How does a protein cover a greasy surface that has charges scattered around it? The site in question, on a DUF2288 domain-containing protein from Pseudomonadota, mixes tryptophan, proline, methionine and valine with arginine and aspartate. A binder has to fit against the nonpolar groups without stranding the polar ones away from water.

The target sequence is: MDSSQHIEIPTYDKLLGETARVSWAEIERMFAVGRVVEVAEPLDLIDVAQAFADDDKDRVRDWMQAGQVGHLADHNAARWAADNSLELWAVVVSPWVLVQERSKR

The binder is a nanobody, and it starts as: QWQLVESGGGLVQAGGSLRLSCTASGFAVSNYTMGWYRQTAGNEREWVAFIDRIDLTNYADSVKGRFTISRDNAKNTVYLQMNSLKPEDTAVYYCATDTERGFIITFYWGQGTPVTVSS

The predicted pose of the binder on its target:
Amino acid sequence: MDSSQHIEIPTYDKLLGETARVSWAEIERMFAVGRVVEVAEPLDLIDVAQAFADDDKDRVRDWMQAGQVGHLADHNAARWAADNSLELWAVVVSPWVLVQERSKR
Amino acid sequence: QWQLVESGGGLVQAGGSLRLSCTASGFAVSNYTMGWYRQTAGNEREWVAFIDRIDLTNYADSVKGRFTISRDNAKNTVYLQMNSLKPEDTAVYYCATDTERGFIITFYWGQGTPVTVSS
């Protein structure tokens, strides 16, 4: 094994590459243990993911106070579980699964 | 070697309060996600609350507004303040830390502390 190299803080491009469309079945267990965070559509999911990865408490707090980022509410989880046609995009920033529902275009 | 030791459980009347403690050794609670879970006989463990390394918290709906998770990094201890207790809160309470890879979580569990809420 080569000399160790410190793993860089995830960049925008790395997080973009780790973003995937998901079904409710794939994230249901994470919701059951409180790890799913909902990101409102006007935000760039990857910008939010980077702030979580950077431990940017102030940005996360500001988004949560504005209602743009929040823990996934039971009523939205139920709606996501009931409608497989919804376009859900997710990226993991441990311990959180950040999920954004996107409007169809 | 990592250890988690829960304490503070016991018998309490409905409407009462208890504070559970979870003291860690072998690692710093500040660097990990810490959580509380509970289990009744014949059932799977139920998530109750967790706190991440930047103190962002979440709670199961059944306990929101009644339970508060907190952490004292100097004492390497995580707490669960349980107020307005109900008989339905009767369970063995477990502290846990975890690591994850993708959507798979590996838990390190304490031994548990029993809580009984009498009517």
């Amino acid at each position: 094994m080569d000399s160790s190299q410190h793993i860089e803080i995830p960049t925008y491009d790395k997080l973009l590459g780790e973003t995937a469309r998901v079904s409710w079945a794939e994230i249901e267990r994470m919701f059951a243990v409180g790890r799913v965070v909902e990101v409102a559509e006007p935000l760039d999911l990857i910008d939010v993911a980077q702030a979580f990865a950077d431990d940017d408490k102030d940005r996360v707090r500001d988004w949560m106070q504005a209602g743009q980022v929040g823990h996934l509410a039971d009523h939205n989880a139920a709606r996501w579980a009931a409608d497989n046609s919804l376009e859900l995009w997710a990226v993991v920033v441990s311990p959180w699964v950040l999920v954004q529902e996107r409007s169809k275009r | 070697q990592w250890q988690l030791v829960e304490s503070g459980g016991g018998l309490v009347q409905a409407g009462g309060s208890l504070r559970l403690s979870c003291t860690a050794s072998g690692f710093a609670v500040s660097n990990y996600t810490m959580g509380w879970y509970r289990q009744t006989a014949g059932n799977e463990r139920e998530w109750v609350a967790f706190i991440d390394r930047i103190d962002l918290t979440n709670y199961a709906d059944s306990v929101k507004g009644r339970f508060t998770i907190s952490r004292d990094n100097a004492k390497n201890t995580v707490y669960l303040q349980m107020n307005s207790l109900k008989p339905e809160d009767t369970a063995v309470y477990y502290c846990a830390t975890d690591t994850e890879r993708g959507f798979i979580i590996t838990f390190y569990w304490g031994q548990g502390t029993p809580v009984t809420v009498s009517s």

All structures and outcomes here are computed rather than measured, with changes in binding reflecting how a structure prediction model rates each interface. Each round is compared with the parent, meaning the best design so far.

Round 1 makes the substitution N58Y in the binder's CDR2 loop, and predicted binding is essentially unchanged. The asparagine hydrogen-bonds to the backbone of target G34 and rests against target H71. In a shifted pose, the tyrosine meets target M64 and W96 instead. The trade looks even, and the starting design remains the parent.

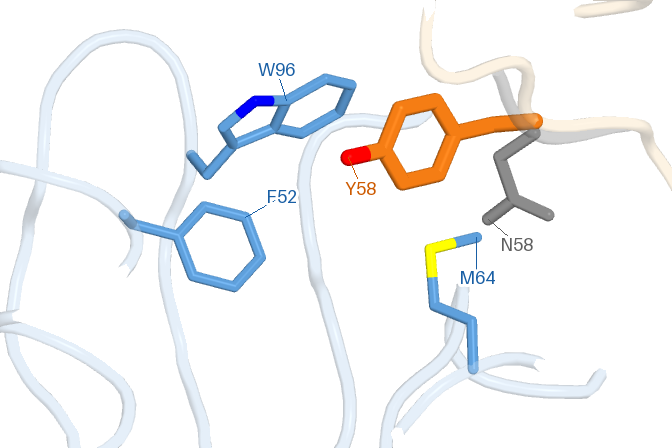
N58Y near target F52, M64 and W96, with the old binder laid onto the new pose, the old side chain gray, the new one orange and target residues blue. The close-ups each come from a single predicted structure, whose polar contacts are dashed; the description keeps to bonds found in a majority of the models.

Round 2 tries F50E in CDR2, and computed binding goes down sharply. The phenylalanine lies against target G34, R35 and W96, whereas the glutamate variant has no reliable placement. An acid might seem a good partner for that arginine, but this spot probably needs a broad nonpolar face.

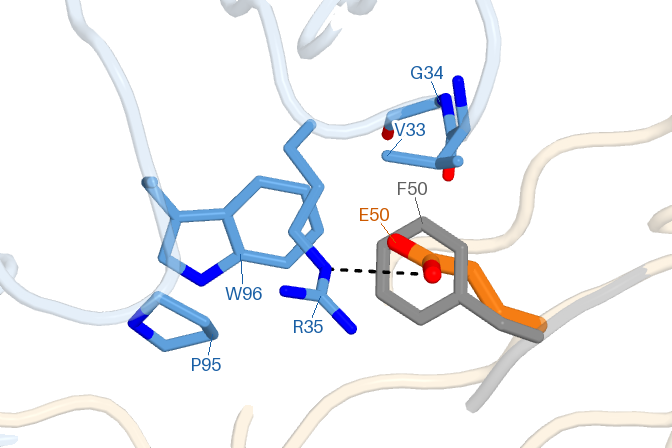
F50E beside target V33, G34, R35, P95 and W96.

Round 3 combines T33D in CDR1 with F50H and I54L in CDR2, for a large predicted loss. The original residues touch target P95, the G34/R35/W96 cluster and D55, respectively. No convincing complex emerges. Added polarity beside the target's proline and tryptophan may be responsible, though the three effects cannot be separated.

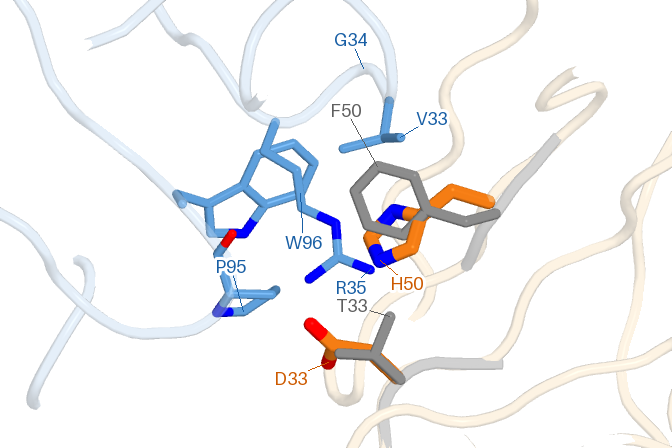
F50H and T33D, overlaid on the parent's pose, near target R35, P95 and W96.

With D52P, N58Q and D98Y, round 4 is predicted to bind far more weakly. In the parent, D52 and N58 hydrogen-bond to target W96 and G34, while D98 in CDR3 forms a salt bridge with target R35. The model cannot place the variant with confidence, plausibly because three polar links are disturbed at once.

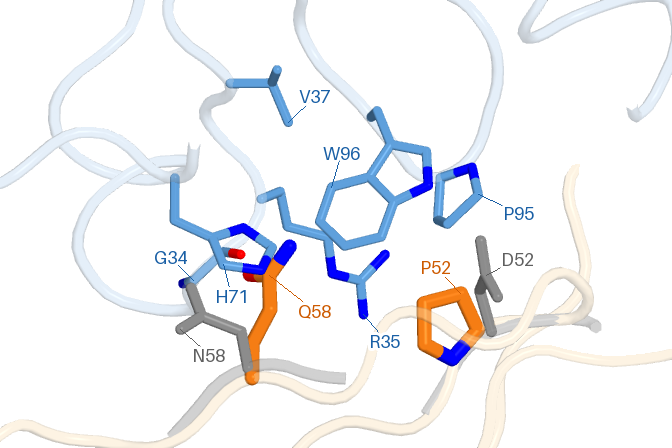
N58Q and D52P in the parent's pose, with target G34, H71, P95 and W96.

Round 5 brings R53T, E100Q and I105Y, and predicted binding is greatly reduced. R53 in CDR2 pairs with target D55 and bonds to the backbone of target S94. In CDR3, E100 also bonds to that serine, and I105 leans on target M30. The variant's pose is too uncertain to show which change matters.

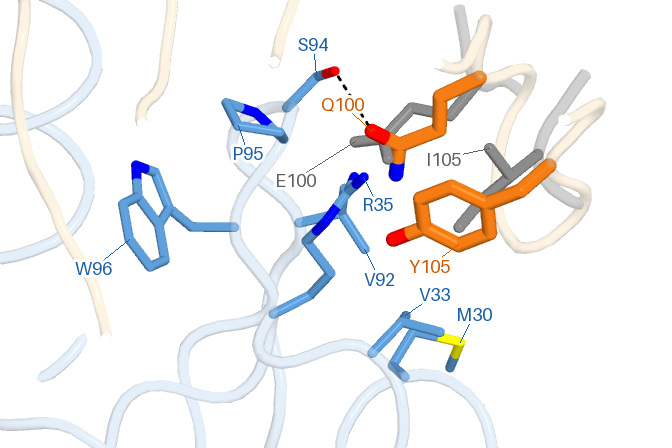
E100Q and I105Y among target M30, R35, V92 and S94.

In round 6, F50E, R53M and F103W send computed binding far down. They remove the ring beside target W96, take away the charge facing target D55 and enlarge the CDR3 residue touching target V92. No dependable pose results. F50E does comparable damage alone, so little can be concluded about its companions.

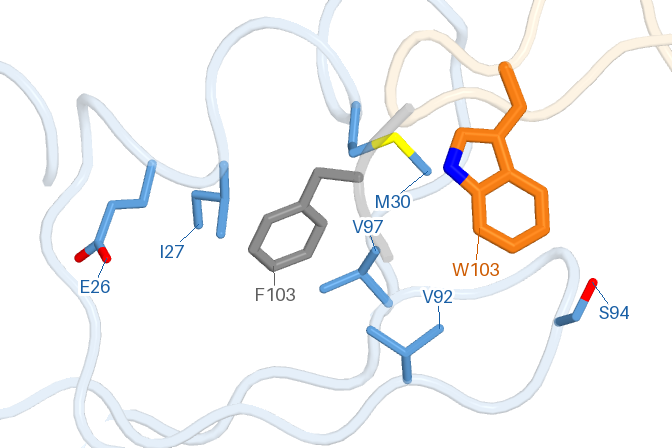
F103W superimposed on the parent's pose, near target M30, V92 and V97.

Round 7 tests T57N in CDR2, which leaves predicted binding about where it was. Both residues hydrogen-bond to target H71 through their own backbone, which likely makes the side chain a minor concern. The substitution is not kept.

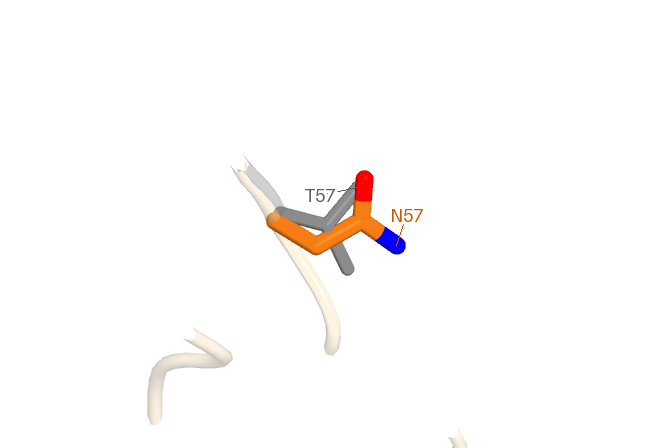
T57N with the old binder laid onto the new pose, and no target residue close enough to draw.

D52R, in round 8, produces a large predicted loss. The aspartate tucks against target P95 and W96 and hydrogen-bonds to the tryptophan. With arginine, the model finds no settled arrangement. A long, positive side chain presumably fits poorly here and cannot reproduce that bond.

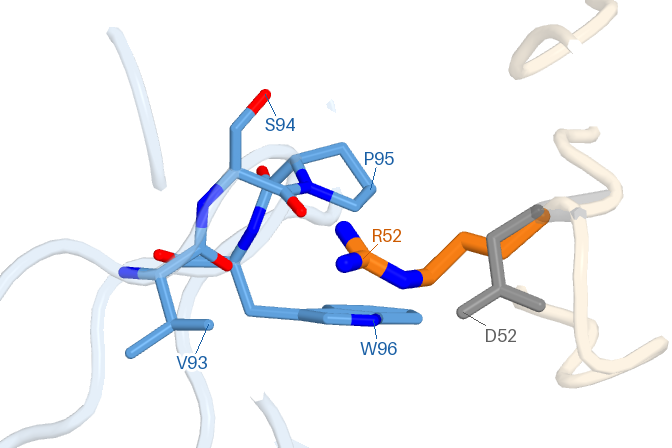
D52R placed in the parent's pose beside target V93, S94, P95 and W96.

Round 9 makes T33L, and the variant is predicted to bind more weakly. Threonine touches target P95, while leucine also reaches target R35 and W96, and CDR3 gains backbone bonds to target I7 and I9. These extra contacts do not explain the loss, although leucine may crowd a space suited to something smaller.

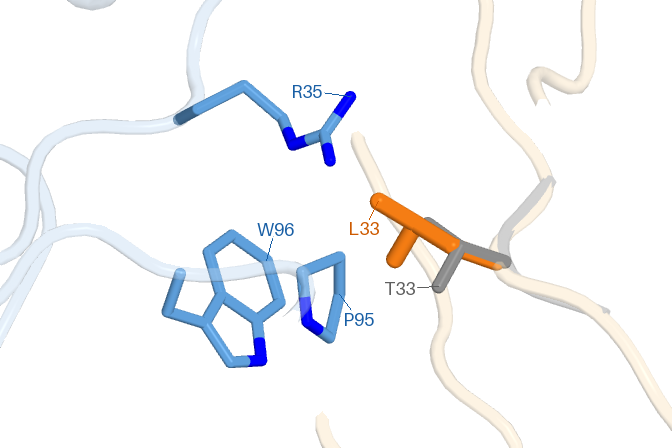
T33L against target R35, P95 and W96, with the old binder aligned to the new pose.

Round 10 tries R53T alone, and predicted binding is improved. The arginine's salt bridge to target D55 and its bond to the backbone of target S94 disappear, and threonine makes no consistent contact. The pose shifts, moving binder F50 from target G34 toward P95 and bringing binder F103 against target E8. Perhaps the shorter residue lets the rest of the interface settle better. This variant becomes the parent.

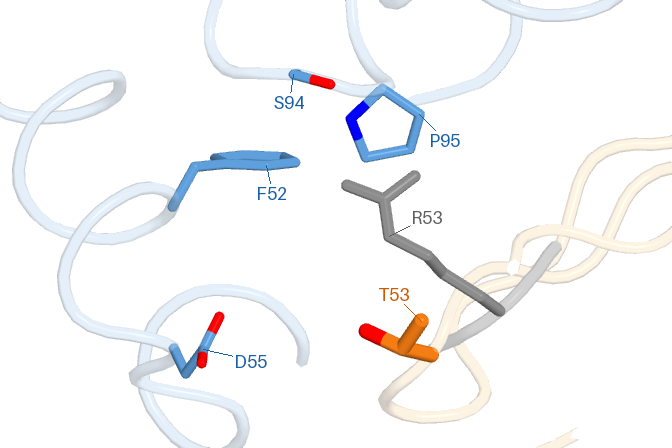
R53T near target F52, D55, S94 and P95.

In round 11, D98E lowers computed binding. Either acid forms the salt bridge with target R35, but the surroundings rearrange: binder F50 trades target P95 for G34, and binder N58 leaves target W96. The extra methylene seems to preserve the charge pair at a cost to nearby packing.

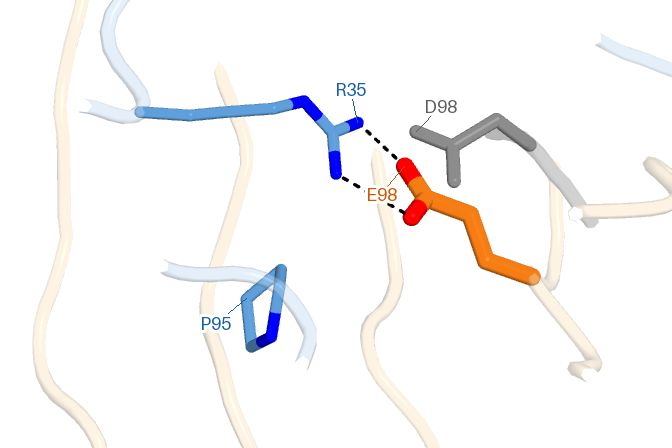
D98E with target R35 and P95.

Round 12 introduces T33R, T106I and F107R, and predicted binding falls steeply. In the parent, T33 meets target P95, T106 meets target H6, and F107 lies across target Q5, I7 and V33. The variant has no trustworthy pose. Putting arginines against proline and valine is a plausible cause, but no single substitution can be blamed.

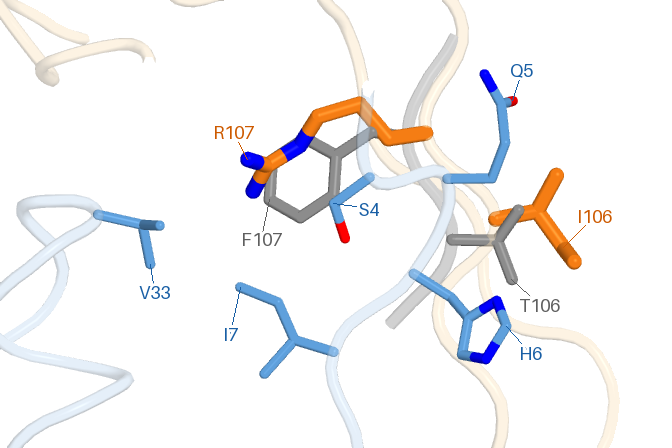
F107R and T106I on the parent's pose, with target Q5, H6, I7 and V33.

Round 13 isolates E100Q, with no clear change in predicted binding. In the current parent, glutamate hydrogen-bonds to target Y12 and S94 and pairs with target R35. In a shifted pose, glutamine touches target M30 and P95 and bonds to target R35 and the P95 backbone. A negative charge therefore appears dispensable here. The parent keeps E100.

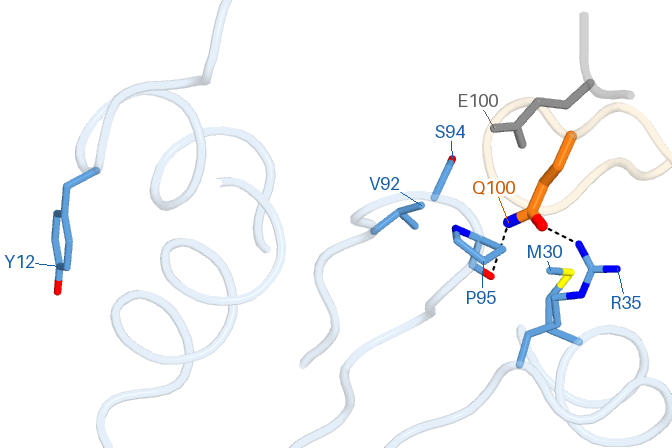
E100Q surrounded by target Y12, M30, R35, S94 and P95.

The round 14 variant, D98S, is predicted to bind much more weakly. Serine cannot replace the salt bridge to target R35, and the modelled complex becomes uncertain. Together with D98E, this suggests that the position needs both a negative charge and a short reach.

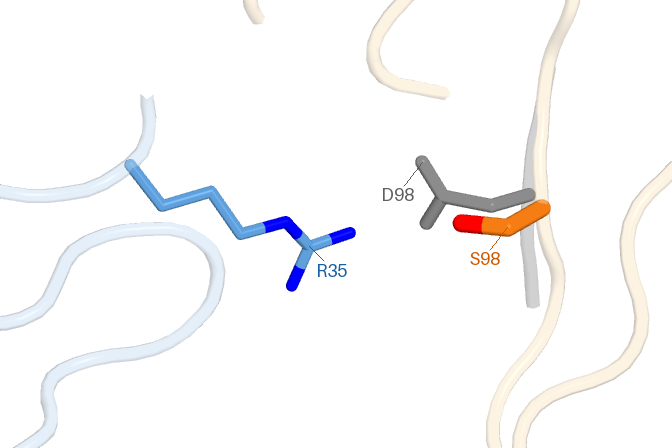
D98S facing target R35 in the parent's pose.

Round 15 makes I104F in CDR3, and computed binding drops a long way. Isoleucine sits against target H6, while the phenylalanine variant cannot be positioned reliably. That modest contact hardly explains so large an effect, though a bulky ring might disturb the loop's shape.

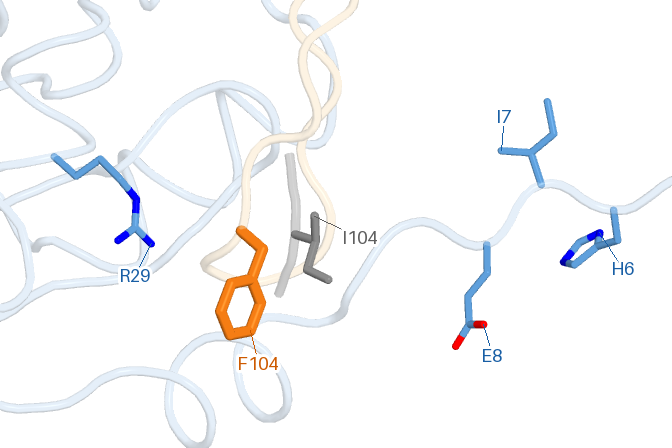
I104F alongside target H6, I7, E8 and R29.

Round 16 joins L56P, Y59L and E100D, giving a large predicted loss. In CDR2, the parent's L56 covers target V60 and W96, and its Y59 backbone bonds to target H71. E100 reaches target Y12, R35 and S94. With no credible new pose to inspect, a loop constrained by proline and an acid that falls short are both possible reasons.

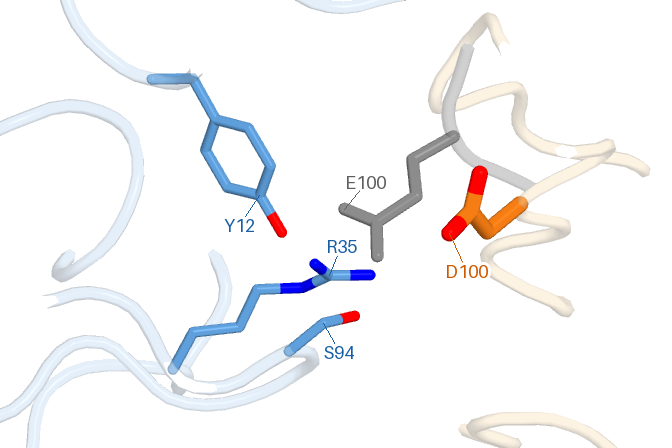
E100D laid onto the parent's pose, near target Y12, R35 and S94.

Round 17 joins T57L, Y59K and E100Y, and the variant is predicted to bind more tightly. Position 57 only grazes the target before and after, and K59 gives up the backbone bond to target H71. As the pose shifts, Y100 exchanges glutamate's polar links for packing against target M30, V92, S94, P95 and V97, plus a hydrogen bond to the P95 backbone. Binder Y37 gains a bond to target R35, and binder F103 reaches target A20. An aromatic ring covering nonpolar surface is an attractive explanation, but the gain belongs to the trio, and all three are carried forward.

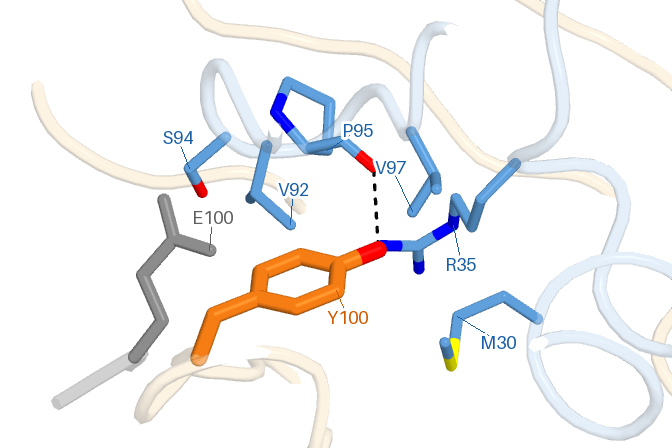
E100Y among target M30, V92, S94, P95 and V97, with the old binder laid onto the new pose.

Round 18 applies D98S, Y100F and F107G, and predicted binding is sharply reduced. The binder loses the acid paired with target R35, the hydroxyl available to the backbone of target P95, and the ring resting on target R29 and V33. Its placement is unresolved. D98S was already very costly alone, so the value of the hydroxyl and the ring stays unknown.

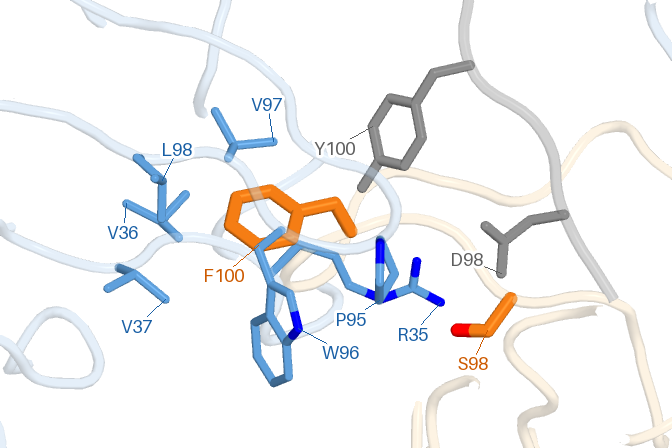
Y100F and D98S in the parent's pose, near target R35, P95, W96 and V97.

The best design overall carries R53T, T57L, Y59K and E100Y, and it is predicted to bind far more tightly than the start, with a confidently modelled interface.

Its sequence is: QWQLVESGGGLVQAGGSLRLSCTASGFAVSNYTMGWYRQTAGNEREWVAFIDTIDLLNKADSVKGRFTISRDNAKNTVYLQMNSLKPEDTAVYYCATDTYRGFIITFYWGQGTPVTVSS

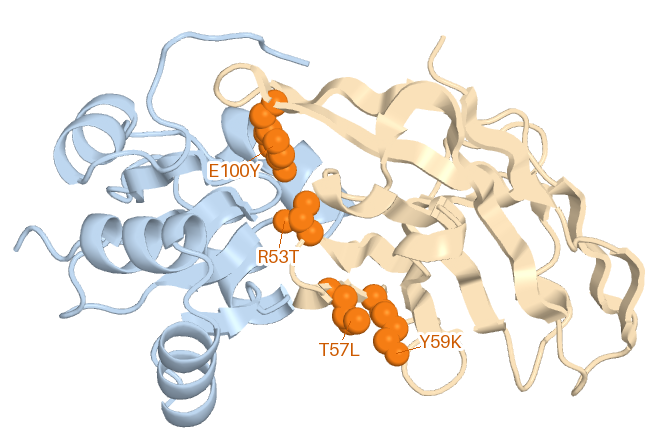
The whole final complex, with the target pale blue, the binder pale orange and side chains that differ from the start as orange spheres.

For this target, the predictions favor a binder built around the target's R35, P95 and W96. That means an aromatic F50 across all three, a small T33 beside the proline, D52 bonding to the tryptophan and a short acid, D98, paired with the arginine. Around this center, the best design lays large nonpolar or aromatic CDR3 side chains (Y100, F103, I105 and F107) over the target's M30, V33, V92 and V97, though their individual contributions are not isolated. At binder position 53, threonine is preferred to arginine despite the lost salt bridge.

The changes to avoid, by the same predictions, are an acid at binder position 50, arginine at 52, added bulk at 33 or 104, and lengthening or neutralizing the acid at 98.